# Side-chain swaps in a nanobody against a death-on-curing family protein

Target, a bacterial death-on-curing family protein: MSRDYLTTADVLGLHAILLERYGGASGIRDMGAVESSVYRPQCGYYADIVEEACALMESLLINQPFVDGNKRTAFAAFDVFLRINGKHLKMDSVRLYTLLMHWIGLPPSMRLQNMIHDIRPCVSE

Starting nanobody (VHH): QLQLVESGGGLVQAGGSMRLSCAASRNTYIYVVGWHRQAPGKQRELVAKIRLDWTDYADSVKGRFTISRDNTKNTVYLQMNSLKVEDTAVYYCAARRLGSTPLYWGQGTQVTVSS

A model of the two together, with the target as the first chain:
Amino acid sequence: MSRDYLTTADVLGLHAILLERYGGASGIRDMGAVESSVYRPQCGYYADIVEEACALMESLLINQPFVDGNKRTAFAAFDVFLRINGKHLKMDSVRLYTLLMHWIGLPPSMRLQNMIHDIRPCVSE
Amino acid sequence: QLQLVESGGGLVQAGGSMRLSCAASRNTYIYVVGWHRQAPGKQRELVAKIRLDWTDYADSVKGRFTISRDNTKNTVYLQMNSLKVEDTAVYYCAARRLGSTPLYWGQGTQVTVSS
């Protein structure tokens, strides 16, 4: 059974809905960054869904392809990706925000592995 | 590619309740799912929709109808309470993938509210 990956259109749709609900300036700063973030989980270098989801989220967090709403969109994409593949994250929003700020501050060489380490225990069926 | 099948329609007396189900061929969380209805001689109208975890309703049904999603069963529900004769219609489930324009439709289920 193949993984159900998000498309570029999915991420753009998520971003639009989140701006509608939470506000923020519209606009795409770098479409190529959206495309590369969407394809990263599919590159064949990740062992499981948790690694793929974290790779998607990290790319969106770091590449910041939108004028506004990048953090919110990155998490939403991560969360939707897990859910459409039968998983979900069990973590309260305060802790998640704290982790997001921590991950952004990590050296690039350490970030993904730390994200995977922090996330894996909180993903369930 | 997405297949939708409605069920739960039928005859109900005014003031009654009914729950419609929309069974999908896959998880719909990446889809906007809506219930539409078409009364005889009228145009099809959106009644309720769910996007991620947010719901929206037509003014004519607000407070009486509730849309919900059960991702474990790939099913979207429409709970209809305090039914009125004017709610009589064929009810259709429809879904559109986020960021996309094609709309997938179910076959429809008849709801008839008698006075």

The site was mostly helical. Target residues L14, I17, L18, V80 and I84 formed a hydrophobic surface, bordered by acidic D4, D10 and E20, basic R21 and R83, and aromatic Y22. All structures and outcomes were computed, and none was tested experimentally.

Each trial made one swap in the parent, the best design up to that point. Residues are numbered sequentially along each chain, not by an antibody scheme.

## Trial 1: N27D

N27, in the binder's CDR1, formed a hydrogen bond to the backbone of target R83 and lay against target I84. Our model estimated that N27D diminished binding. The aspartate kept no stable contact, probably because it cannot donate a hydrogen bond as the amide can. Elsewhere, binder I30 and L98 lost contact with target D10 and I17, respectively, while binder R97 gained a hydrogen bond to the backbone of target Y5.

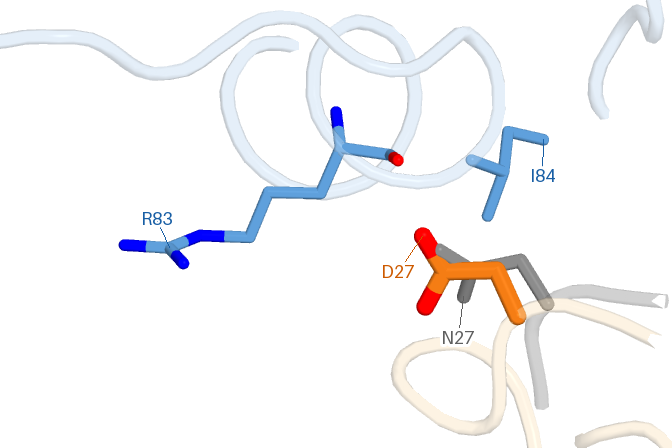
N27D beside target R83 and I84, with the old side chain in gray, the new one in orange and target residues in blue. Here and below, any dashes link polar atoms that lie close in one sampled model; the text follows the consensus of the predictions, so the two can differ.

## Trial 2: G99S

Binder G99, in CDR3, only grazed target A9 and G13. The G99S variant was expected to bind about as well as the parent, and was not kept. Serine rested against target A9, a contact apparently too small to matter.

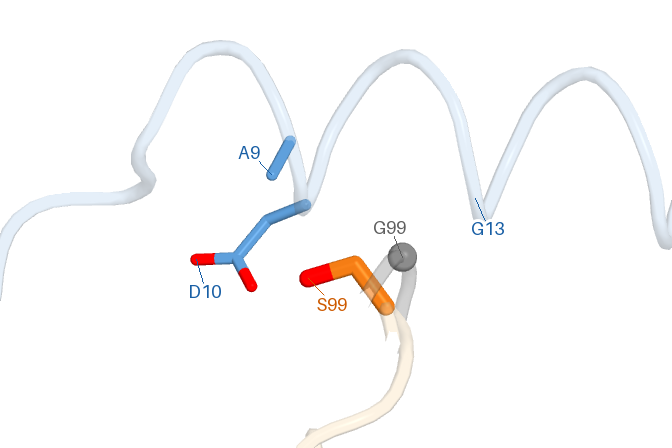
G99S near target A9, D10 and G13.

## Trial 3: W54Q

Binder W54, in CDR2, covered target I17, L18, R21 and Y22. W54Q was predicted to disfavor complex formation strongly. The variant could not be placed reliably on the target. A smaller, polar side chain presumably could not replace the broad nonpolar face of the ring.

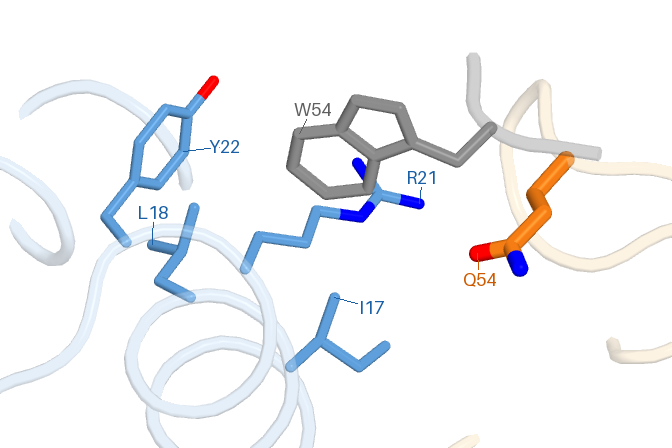
W54Q with target I17, L18, R21 and Y22.

## Trial 4: L98Y

Binder L98, in CDR3, sat against target L14 and I17. With L98Y in place, the binder fell far short of the parent in predicted binding. No dependable bound arrangement emerged. Tyrosine's rigid ring and polar hydroxyl may have fitted poorly against this hydrophobic stretch of helix.

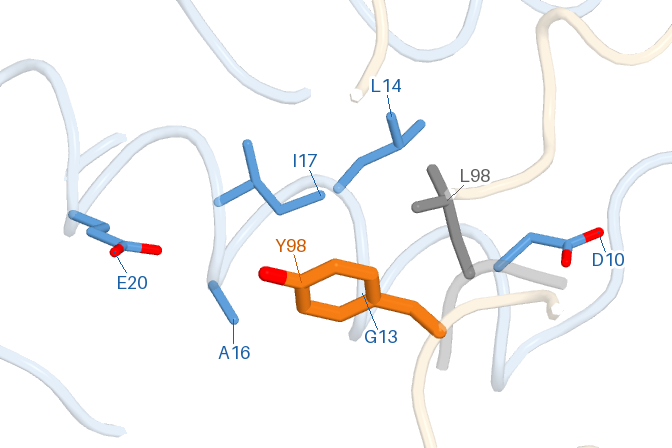
L98Y laid onto the parent's pose, with target D10, G13, L14, A16, I17 and E20.

## Trial 5: R97L

Binder R97, in CDR3, formed salt bridges with target D4 and D10. The computed effect of R97L on binding was highly unfavorable. The binder's position became uncertain, plausibly because leucine offered the acidic patch neither a positive charge nor hydrogen bonds.

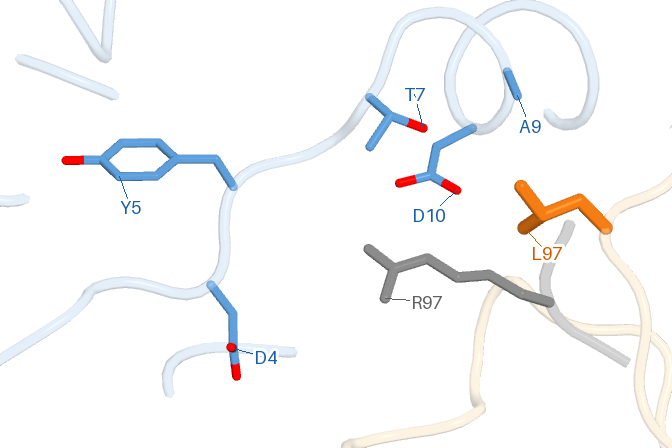
R97L near target D4, Y5, T7, A9 and D10.

## Trial 6: L52W

Binder L52, in CDR2, made a hydrophobic contact with target L14. Adding L52W was expected to make binding much weaker. The new contacts could not be established. Tryptophan is also hydrophobic, so its bulk and shape were the likelier problem.

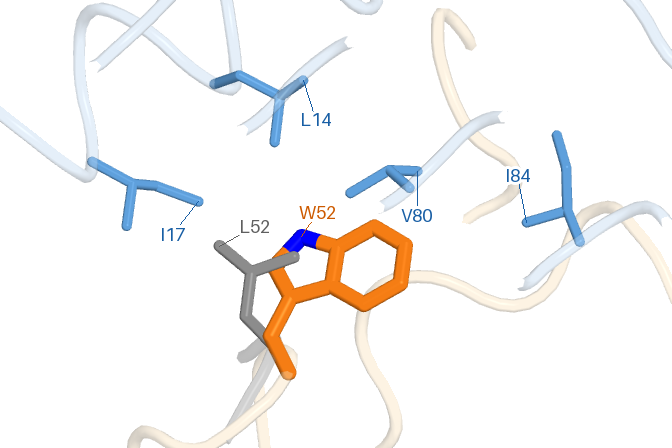
L52W superimposed on the parent's pose, with target L14, I17, V80 and I84.

## Trial 7: I30L

Binder I30, in CDR1, nestled against target D10, V80 and I84. Our model estimated that I30L reduced binding. Leucine kept these partners and added target L6, so the contacts did not explain the loss. Isoleucine's branch close to the backbone may have suited the local shape better.

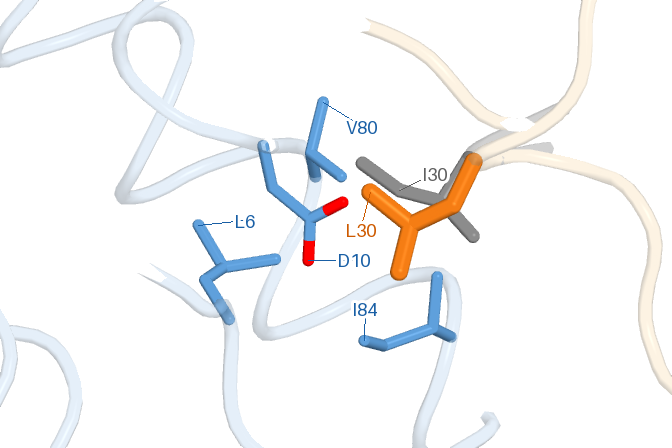
I30L among target L6, D10, V80 and I84.

## Trial 8: R97K

R97K exchanged the binder arginine that paired with target D4 and D10 for another basic residue. The variant was expected to bind far more weakly than the parent. It had no well-defined placement, which suggested that charge alone was insufficient. Lysine is shorter and lacks the flat guanidinium group that can donate paired hydrogen bonds to carboxylates.

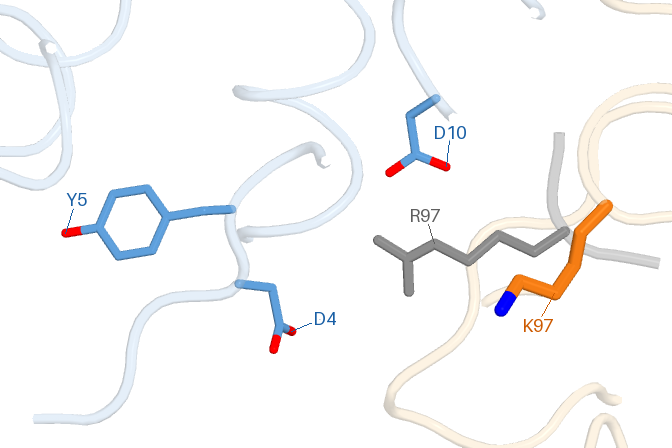
R97K beside target D4, Y5 and D10.

## Trial 9: L98Q

L98Q put an amide where the binder's leucine had touched target L14 and I17. The swap was predicted to hinder complex formation severely. The bound geometry was left unresolved. Because glutamine is close to leucine in size, its polarity was the probable liability beside these nonpolar residues.

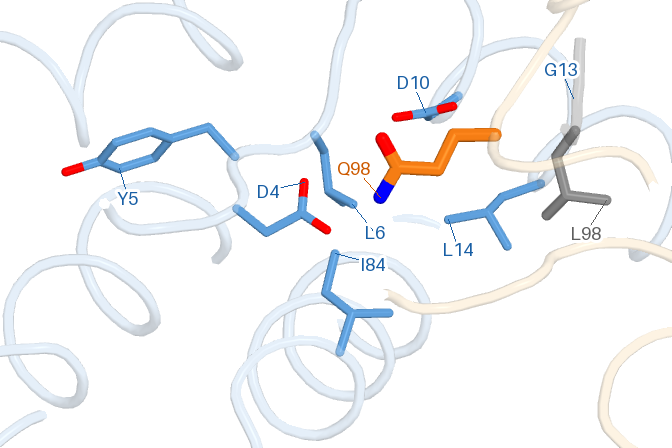
L98Q laid onto the parent's pose, with target residues including D10, G13, L14 and I84.

## Trial 10: I30W

I30W introduced a large aromatic ring where the binder's isoleucine had met target D10, V80 and I84. With this swap in place, the binder greatly underperformed the parent in modelled binding. No trustworthy complex was obtained. Together with I30L, this suggested a closely fitting site with little tolerance for altered shape or added bulk.

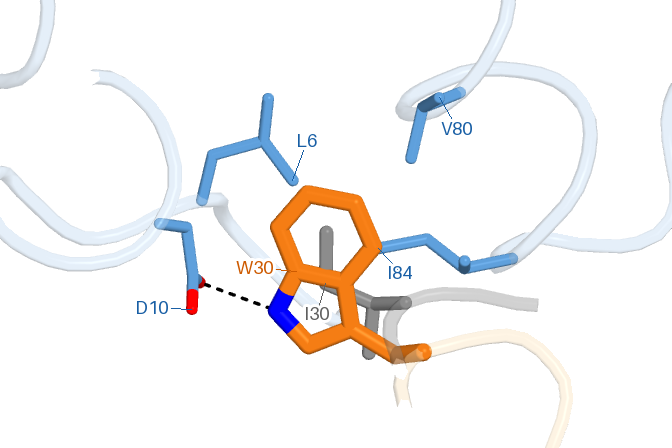
I30W with target L6, D10, V80 and I84.

## Trial 11: R97Y

R97Y placed a phenol ring at the binder position that had bridged target D4 and D10. The predicted effect on binding was strongly unfavorable. The binder had no clear orientation on the target. Tyrosine can donate a hydrogen bond, but a neutral hydroxyl was probably a poor substitute for the salt bridges.

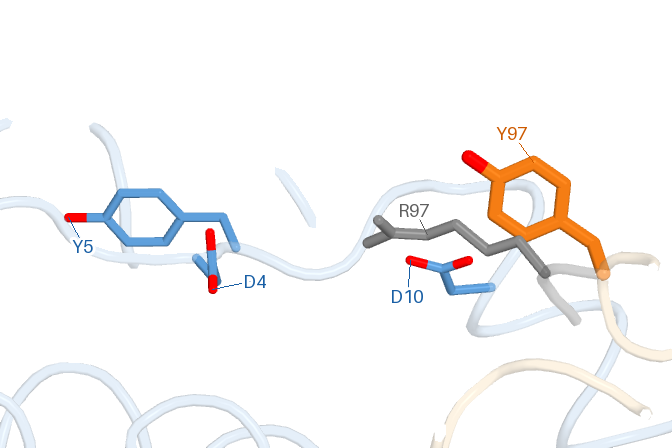
R97Y near target D4, Y5 and D10.

## Trial 12: W54F

W54F reduced the size of the binder ring that lay across target I17, L18, R21 and Y22. Adding it was expected to tighten binding, and the variant became the parent. Phenylalanine kept the same partners. Binder D56 gained a salt bridge with target R21, although the like-charged binder R51 also came close to that arginine. The smaller ring may have let the salt bridge form while preserving the nonpolar face that glutamine lacked.

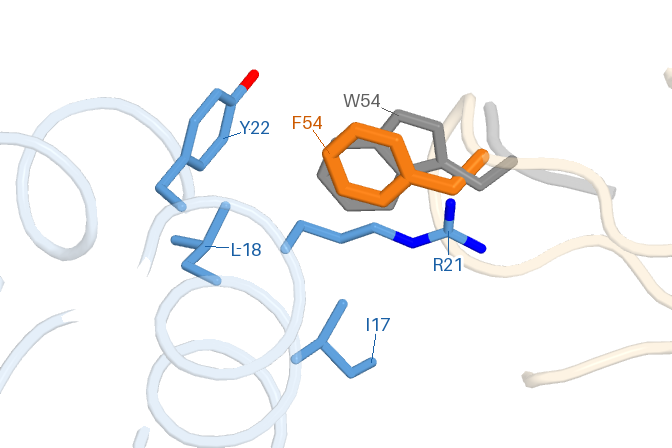
W54F against target I17, L18, R21 and Y22.

## Trial 13: R97Y with W54F

R97Y was applied to the parent carrying W54F, in which binder R97 formed a salt bridge with target D10 alone. Our model estimated that the swap sharply diminished binding. Once more the complex was poorly defined, suggesting that arginine mattered even with D10 as its only acidic partner.

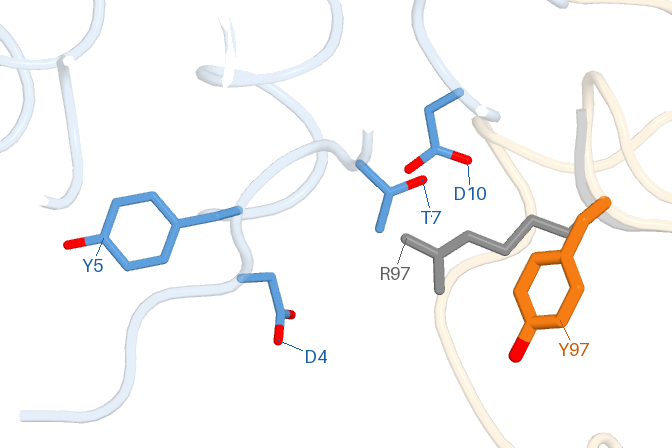
R97Y beside target D4, Y5, T7 and D10.

## Trial 14: R51E

R51E reversed a charge in CDR2. Binder R51 had touched target I17 and formed a salt bridge with target E20, while lying near the positive target R21. The variant was expected to bind more strongly than the parent, and R51E was carried forward with W54F.

Glutamate kept the contact with target I17 and paired with R21, leaving E20 as its like-charged neighbor. Either residue thus had an attraction and a repulsion, and the result suggested that complementing target R21 was worth more. CDR1 also shifted, which may have contributed. Binder T28 met target I84, and binder Y31 met R83 and I84. Binder N27 lost its hydrogen bond to the target R83 backbone, and binder Y29 left V80 and R83.

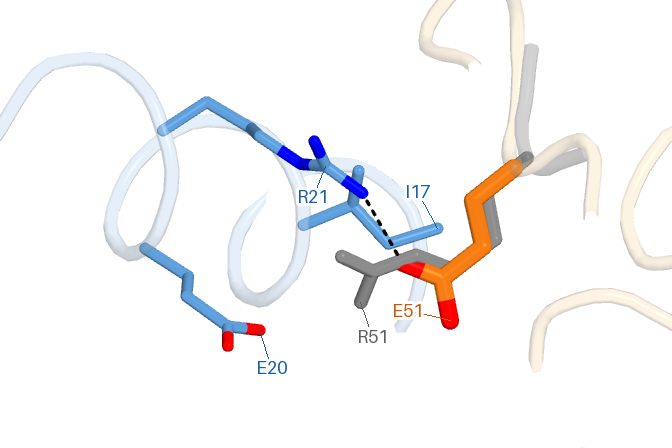
R51E with target I17, E20 and R21.

## Trial 15: R26H

In this parent, binder R26 in CDR1 formed a salt bridge with target D4. R26H was predicted to leave complex formation essentially unaffected, and was not retained. Histidine made no lasting contact with the target. The lost salt bridge therefore seemed to contribute little, as is common for ion pairs exposed to water.

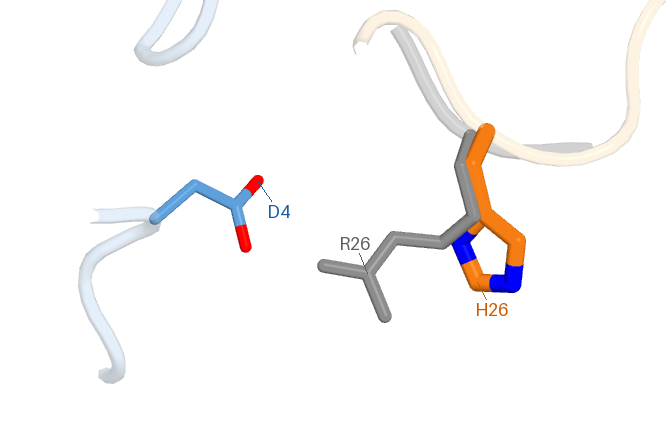
R26H near target D4.

## Trial 16: L98M

Binder L98 now rested against target D10 and L14. With L98M in place, the binder outperformed the parent in predicted binding, and the swap was kept. Methionine lay along target G13, L14 and I17. In CDR1, binder Y29 returned to target V80 and R83 and binder I30 gained target D10, while binder T28 and Y31 lost their contacts. A flexible, nonpolar chain could plausibly follow the helix surface without tyrosine's rigid bulk or glutamine's polarity, although those two were tried in an earlier parent.

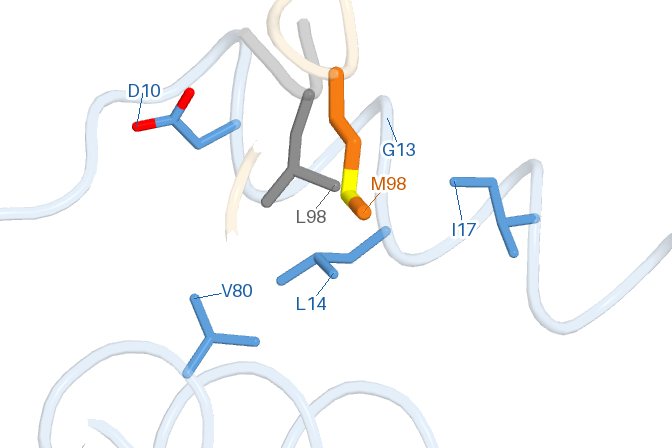
L98M among target D10, G13, L14, I17 and V80.

## The final design

The best design combined W54F, R51E and L98M: QLQLVESGGGLVQAGGSMRLSCAASRNTYIYVVGWHRQAPGKQRELVAKIELDFTDYADSVKGRFTISRDNTKNTVYLQMNSLKVEDTAVYYCAARRMGSTPLYWGQGTQVTVSS

It was predicted to bind far better than the starting nanobody, and its interface was modelled with confidence.

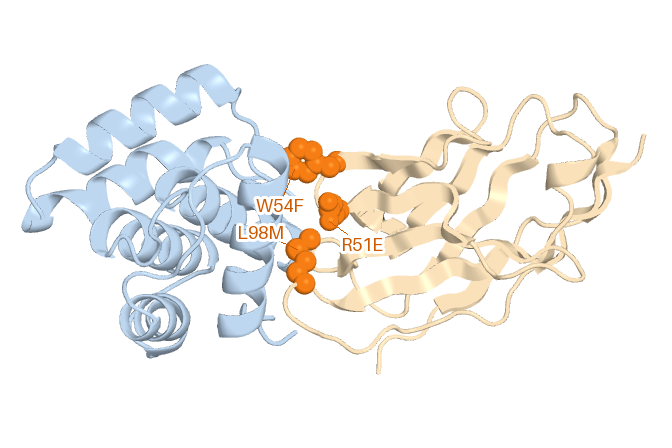
The whole final complex, with the target in pale blue, the binder in pale orange and the side chains changed by R51E, W54F and L98M as orange spheres.

## What this target wants from a binder

The predictions favored closely fitting nonpolar side chains over the target's helices. In the final design, binder I30 covered target D10, L14, V80 and I84, binder L52 met L14, and binder M98 spanned G13, L14 and I17. Binder position 54 did best with a compact aromatic ring, which finally lay against target R21 and Y22. Binder N27 supplied a hydrogen bond to the target R83 backbone.

Around this core, the predictions favored arginine at binder position 97, facing target D10, and glutamate at 51, which joined binder D56 in pairing with target R21. Binder positions 26 and 99 tolerated the single swap tried at each.

The changes to avoid, on these predictions, were large rings at binder positions 30, 52 and 98, glutamine at 54 or 98, and aspartate at 27. Even conservative swaps could be costly: I30L lowered predicted binding, and every replacement tried for R97, including lysine, lowered it severely.